# Interface swaps in a nanobody against 2-aminomuconate deaminase

The target was 2-aminomuconate deaminase from Burkholderiaceae: MDTSDALPAGGHYNKWRVVGDLMFFAGQVPRDDDRKILGETLEEQTVATIRNVQKVLQSAGCDLKDLVQIRAYLADPSDFSRFNSVYAEVMGEIRPPRTMISCQLNGVLVEIDGVAAKPSV

The starting nanobody, numbered sequentially along its chain, was: QVQLQESGGGLVQPGGSLRLSCAASGSDISDHLVGWYRQVPGKERELVATITFRGYEAFADSARGRFTISRGNAKNTVYLQMNNLKPEDTAVYYCWSFNIALATPLTWGQGTQVTVSS

The two are predicted to dock like this:
Amino acid sequence: MDTSDALPAGGHYNKWRVVGDLMFFAGQVPRDDDRKILGETLEEQTVATIRNVQKVLQSAGCDLKDLVQIRAYLADPSDFSRFNSVYAEVMGEIRPPRTMISCQLNGVLVEIDGVAAKPSV
Amino acid sequence: QVQLQESGGGLVQPGGSLRLSCAASGSDISDHLVGWYRQVPGKERELVATITFRGYEAFADSARGRFTISRGNAKNTVYLQMNNLKPEDTAVYYCWSFNIALATPLTWGQGTQVTVSS
């Protein structure tokens, strides 16, 4: 199968891939198309990251409500509570299963990847 | 455009209390993420507390258990109640506001000095 939608800048991978009804998306970070970091604070970067998740979902015909799993990666474990507050505010009633860990990230405070189920209708 | 004005800072003895207020004007912040940062001269600003419009709260470890954050209902105001103050709490305290829906940059107030004399 052709993977021609892979992003050559930043590495050898697809932004997303569909297998059956499931859409898998690569980690989203709080950067714009020019790789500029969107926001200085954890709160700004969390909103920007979720918006980038929404954009990649929408490119495959999904949206945040279709998420079936996500993983969140935080650069600083002390940011867990701050991330949770902003995440809950942005996501509202959308509550996919979530794993969250702390690990070194490349110049950003937060990264999110996950899986969505394509809508049947 | 939202403008933020802090008040309630001052000099207090260790173990004392202060209540900071942040009055917003120019725009309604009832649907913003709001909170408080503080800055010691020569250091970066650090989180103190946040509250969302749905009431989700976050606190720095140094503030948890001692500080309380709240909103004035129709007063377009954010409060920080600081109890059991310590010399380490001495800083300029900044109110801030972030419109999550528009994802505009954070708006900062001018700051209010809190000094805890040892």

All structures and outcomes below were computed rather than measured, and real binding may differ.

## Step 1: F98→L

The first swap shortened F98 in the binder's CDR3, which lay against target E43, E44 and V47. Predicted binding went up, and the variant became the incumbent, the design on which further swaps were made. Leucine kept both glutamate contacts and gave up V47, while binder L102 gained a backbone hydrogen bond to target R51. A smaller side chain may have let the loop settle more comfortably.

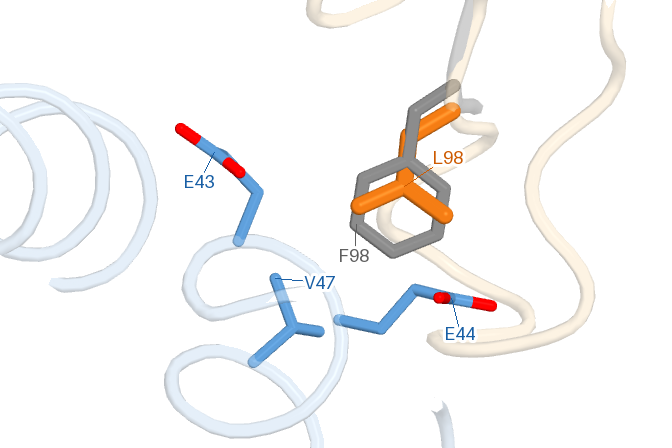
F98→L beside target E43, E44 and V47, with the old side chain gray, the new one orange and target residues blue. Only one of the repeated predictions is pictured each time, with dashes for its possible hydrogen bonds; the text counts only contacts that most of the models share.

## Step 2: D28→T, Y56→T, A103→L, P105→G

In CDR2, Y56 rested on target S85, A88 and E89. In CDR3, A103 met target V47, A48 and R51, and P105 grazed E44; D28 in CDR1 had no steady partner. The complex was predicted to form far less readily. Threonine 56 hardly reached the target, and two backbone hydrogen bonds to R51 disappeared. Either loss could have mattered.

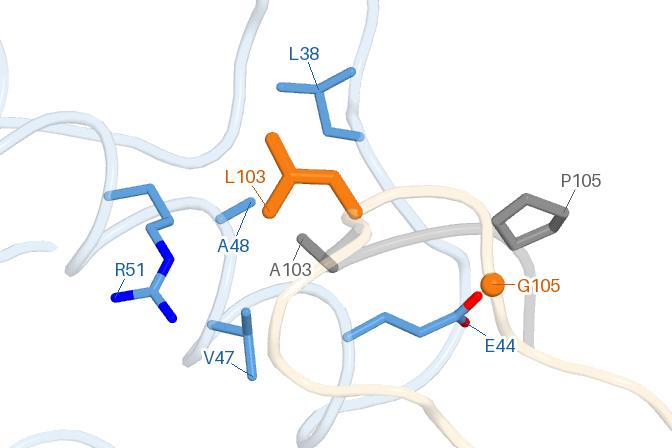
A103→L and P105→G near target E44, V47, A48 and R51.

## Step 3: T52→P, R54→D, I100→L, A103→V

CDR2 held target E89 through a hydrogen bond from T52 and a salt bridge from R54, while I100 and A103 in CDR3 both touched target V47. These swaps were expected to compromise binding severely. No reliable pose emerged, so contacts could not explain the result, although proline lacks the bonding hydroxyl and aspartate might repel E89.

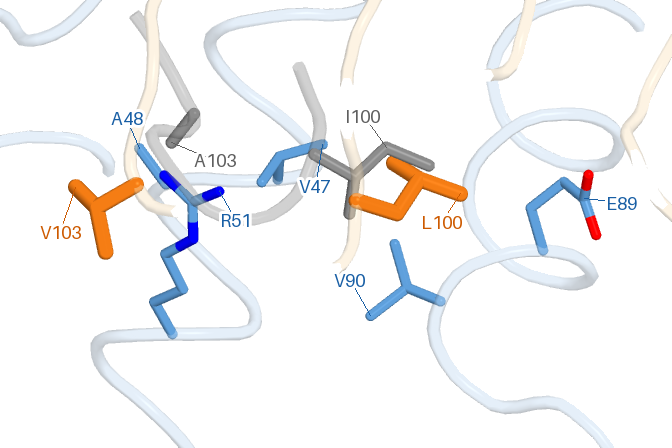
I100→L and A103→V near target V47, R51 and E89.

## Step 4: A103→N

This swap placed an amide where the binder's alanine had met target V47, A48 and R51. Against the incumbent, it lost on predicted binding. Asparagine only skimmed those residues, suggesting that a larger, polar group suited this partly nonpolar patch poorly.

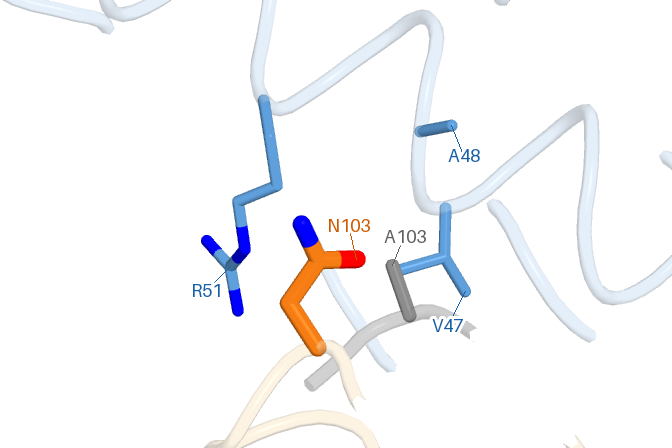
A103→N beside target V47, A48 and R51.

## Step 5: F53→T

The ring of F53 in CDR2 leaned on target E89. With threonine there, computed affinity declined. T53 hydrogen-bonded to E89 through both backbone and side chain, but binder R54 lost its hold on that residue, salt bridge included. The new bonds apparently did not repay the loss.

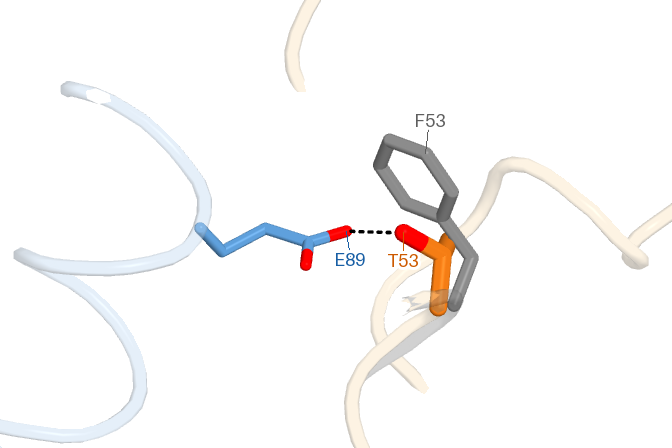
F53→T beside target E89.

## Step 6: F53→A, Y56→V, I100→L, P105→S

Both CDR2 aromatics touched target E89, with Y56 also covering S85 and A88. In CDR3, I100 met target V47 and P105 brushed E44. Modelled binding deteriorated sharply. L100 added contacts with target R51, E89 and V90, but A53 scarcely reached E89, and binder V56 and L98 came away from the surface. Removing two rings plausibly outweighed the gain.

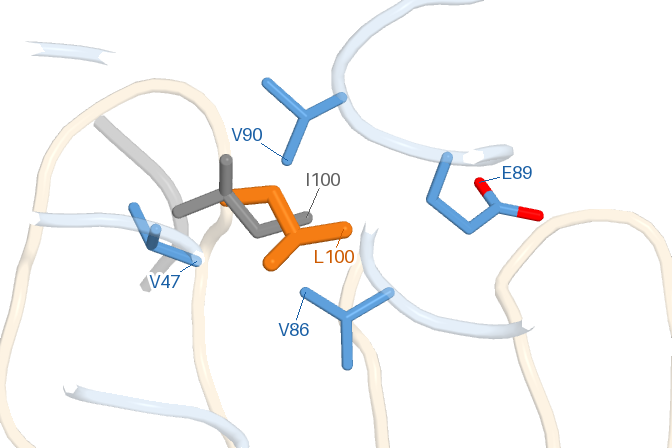
I100→L among target V47, V86, E89 and V90.

## Step 7: R54→A

This swap removed the CDR2 side chain that formed the salt bridge to target E89. Predicted binding fell steeply. Alanine retained only the backbone hydrogen bond, which suggested that this acidic site rewarded a long, positively charged neighbor.

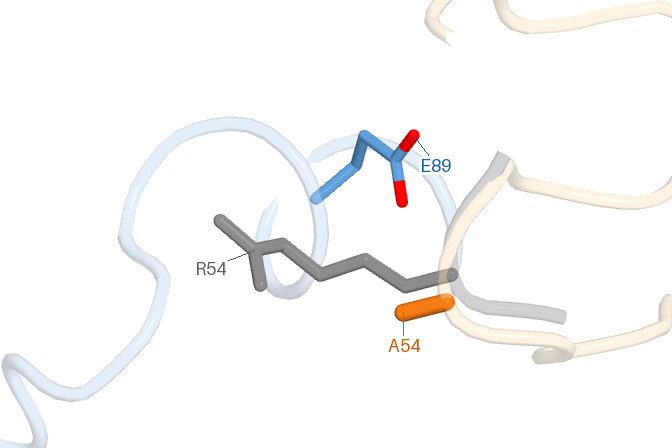
R54→A beside target E89.

## Step 8: L106→Q

L106 in CDR3 lay against target T41 and E44 and bonded to the latter through its backbone. With glutamine, the complex was expected to form less readily. Q106 still touched E44 but lost T41 and the hydrogen bond, perhaps loosening the loop, since binder A103 also shed contacts.

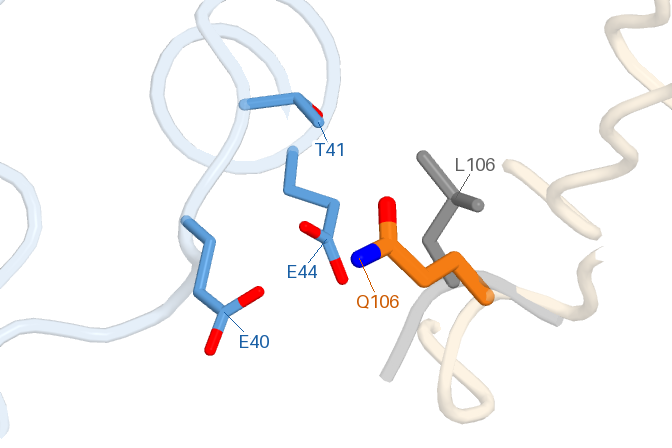
L106→Q near target E40, T41 and E44.

## Step 9: F53→T, R54→K, L106→G

Binder F53 and R54 both engaged target E89, and L106 sat on target T41 and E44. The triple swap beat the incumbent on predicted binding and replaced it. T53 and K54 each hydrogen-bonded to E89, and glycine kept the backbone bond to E44. F53→T had lost alone, so its value seemed to depend on context: lysine may have shared E89 with threonine more easily than arginine did, though no single swap could be credited.

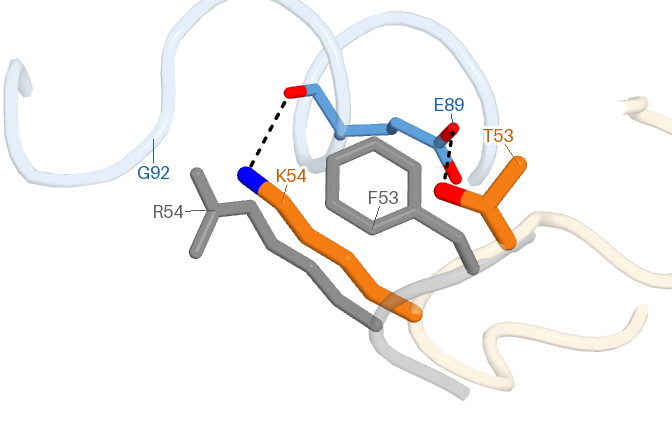
R54→K and F53→T near target E89 and G92.

## Step 10: I29→L, Y56→D, I100→V

Binder Y56 covered target S85, A88 and E89, and I100 engaged target V47, R51 and E89; I29 in CDR1 made no lasting contact. Computed affinity declined greatly. Valine preserved the contacts of I100, but D56 disengaged and binder K54 lost E89. An added carboxylate near that glutamate may have pushed CDR2 away.

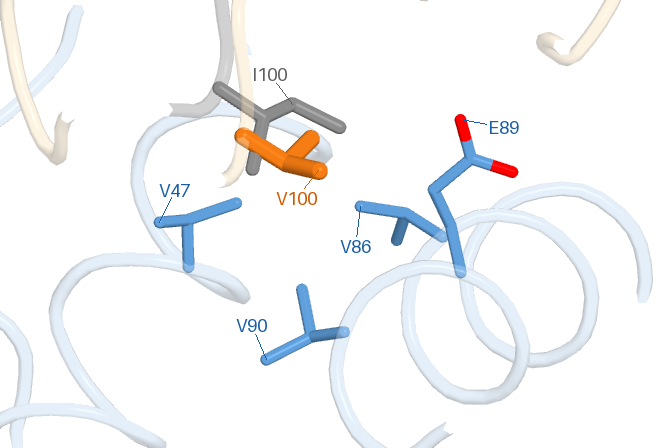
I100→V among target V47, V86, E89 and V90.

## Step 11: K54→N, E57→L, L98→I

In CDR2, K54 bonded to target E89 and the backbone of E57 to target S85, while L98 in CDR3 touched target E44. Predicted binding deteriorated markedly. The latter two positions kept their contacts, but N54 held E89 only through its own backbone. Loss of the long, basic side chain was the likeliest cause, echoing R54→A.

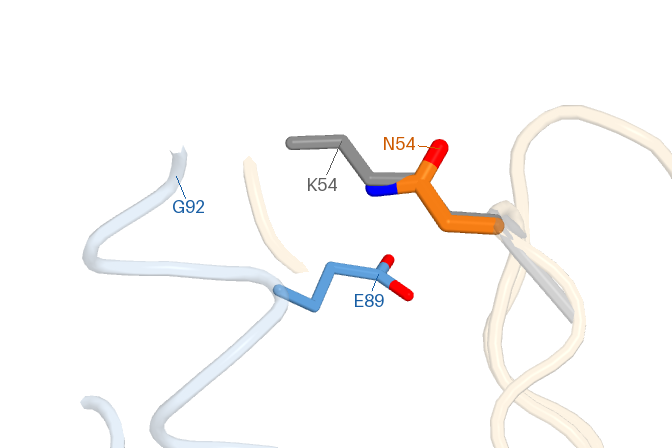
K54→N near target E89 and G92.

## Step 12: K54→R, Y56→T, L102→E

Binder K54 and Y56 converged on target E89, and L102 in CDR3 grazed target R51. The prediction put binding far lower. R54 and T56 made only glancing contact, and E102 found no steady partner despite its complementary charge. Since arginine had served earlier, suspicion fell more on the missing tyrosine, although its effect was not isolated.

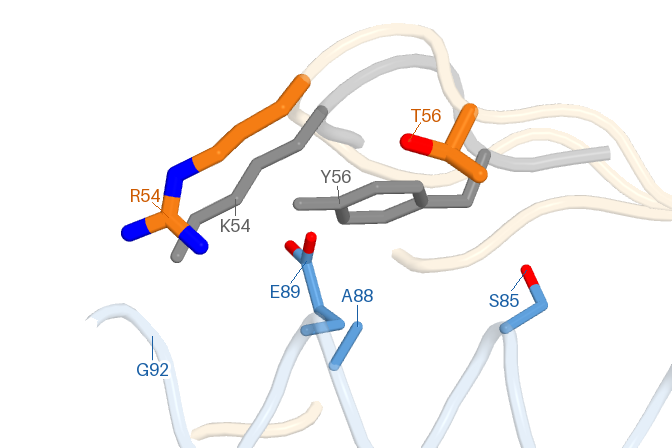
K54→R and Y56→T near target S85, A88 and E89.

## Step 13: P105→G

P105 in CDR3 lightly brushed target E44. With glycine, the complex was predicted to form about as readily, and the incumbent stayed. G105 gained a backbone hydrogen bond to E44, possibly offset by the cost of ordering a more flexible loop.

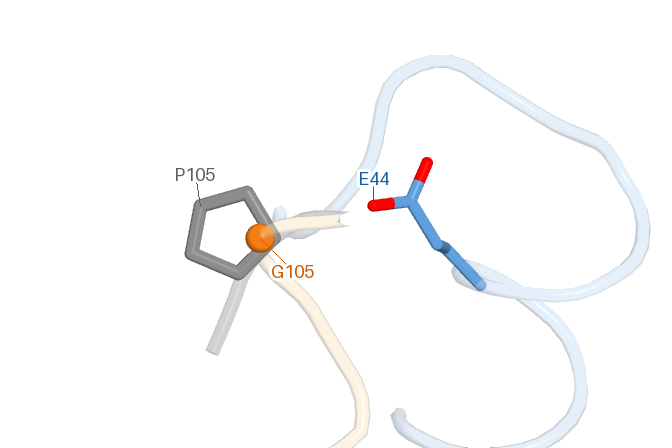
P105→G beside target E44.

## Step 14: I29→L, L33→I, A58→H, T104→L

L33 in CDR1 touched target E43, and A58 in CDR2 met target S81 and R82. Neither I29 nor T104, in CDR3, had a steady partner. The swaps were expected to improve binding, and all four were carried forward. I33 extended to target V86 and E89, H58 hydrogen-bonded to target S81 and S85, and L104 settled on target E44, V47 and A48. Framework R45 also gained a salt bridge to target E40. The broader coverage probably outweighed the hydrogen bonds lost by binder Y37 and T52.

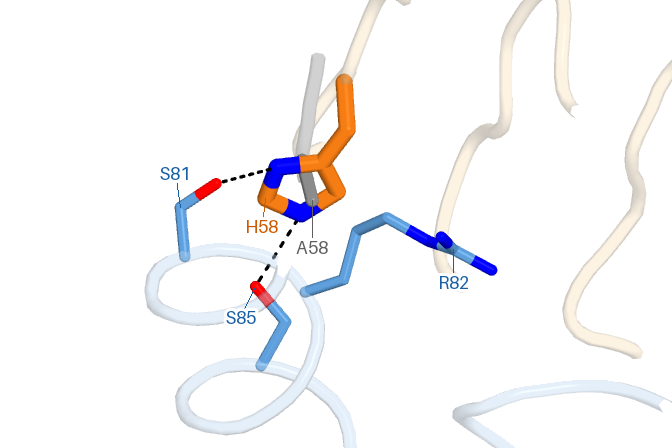
A58→H beside target S81, R82 and S85.

## Step 15: G106→T

Binder G106 held target E44 by a backbone hydrogen bond alone. Threonine lost heavily to the incumbent on predicted binding. It kept that bond and added another to E44, so its own contacts did not explain the drop. Its branched side chain may have shifted the binder, as the salt bridge to target E40 disappeared.

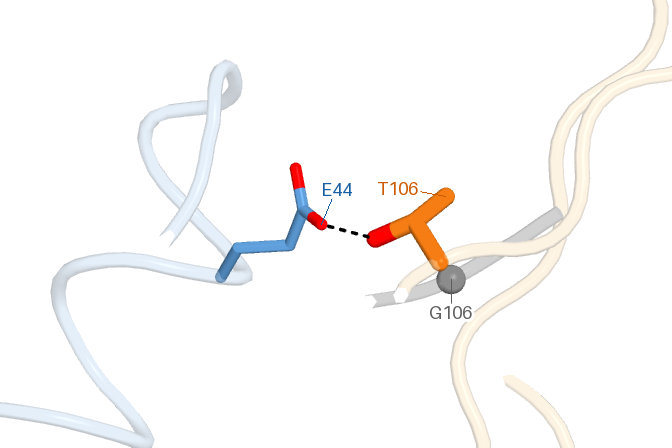
G106→T beside target E44.

## Step 16: H58→E

Binder H58 bonded to target S81 and S85 and lay against R82. For the glutamate variant, modelled affinity declined. Both hydrogen bonds survived, but close packing with S85 did not, and no salt bridge to R82 appeared. The ring's shape presumably counted alongside its polarity.

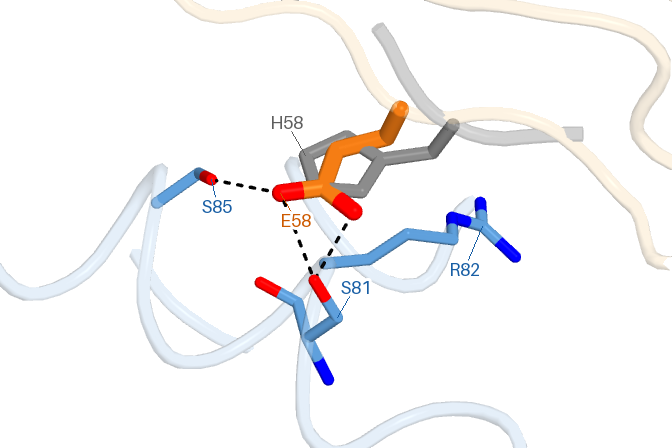
H58→E beside target S81, R82 and S85.

## Step 17: I100→E

Binder I100 nestled among target V47, E89 and V90, its backbone bonded to R51. Predicted binding deteriorated. Glutamate kept no steady contact, probably because two valines and another acid offered a poor home for negative charge.

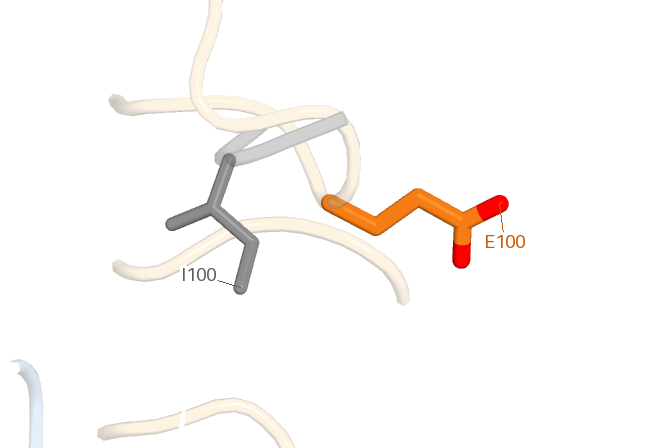
I100→E, with the old binder laid onto the new pose and no target residue near enough to draw.

## Step 18: T52→K, T53→N, H58→Y, L102→V

In CDR2, T52 skimmed target S85 and E89, T53 bonded to E89, and H58 bridged target S81 and S85. The backbone of binder L102 bonded to target R51. Computed binding dropped sharply. K52 gained a hydrogen bond to S85, but Y58 lost its bond there, and N53 and V102 lost theirs to E89 and R51. Bulkier CDR2 residues may have disturbed the fit.

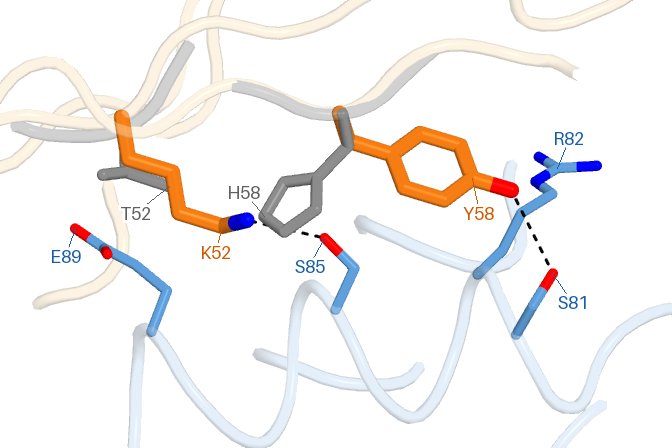
H58→Y and T52→K near target S81, R82, S85 and E89, with the old binder laid onto the new pose.

## The resulting design and the target's preferences

The best design emerged from step 14 and carried I29→L, L33→I, F53→T, R54→K, A58→H, F98→L, T104→L and L106→G. Its interface was confidently modelled, and it was predicted to bind far better than the start.

Its sequence was: QVQLQESGGGLVQPGGSLRLSCAASGSDLSDHIVGWYRQVPGKERELVATITTKGYEHFADSARGRFTISRGNAKNTVYLQMNNLKPEDTAVYYCWSLNIALALPGTWGQGTQVTVSS

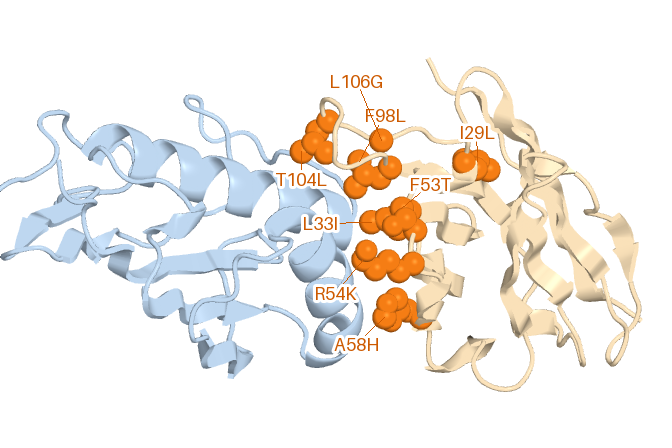
The final complex, with the target pale blue, the binder pale orange and the changed side chains as orange spheres.

The predictions favored aliphatic side chains at binder positions 33, 98, 100 and 104, covering the helical target surface around E43, E44, V47, A48, V86 and V90. Polar anchors surrounded them: H58 to target S81 and S85, T53 to target E89, and the CDR3 backbone to target E44 and R51, with glycine preferred over threonine at 106. Framework Y37 and R45 held target R82 and E40, and binder W96 and W108 covered target T41.

They also favored a long, basic residue at binder position 54, with T53 succeeding only alongside K54 and G106. Every variant lacking Y56 fared much worse, though each carried other swaps, and neither K54 nor Y56 was a steady contact in the final model. The changes to avoid were acids at binder positions 58 and 100, and amides in place of A103 or L106. Extra hydrogen bonds were no guarantee of better predicted binding, particularly when existing anchors gave way.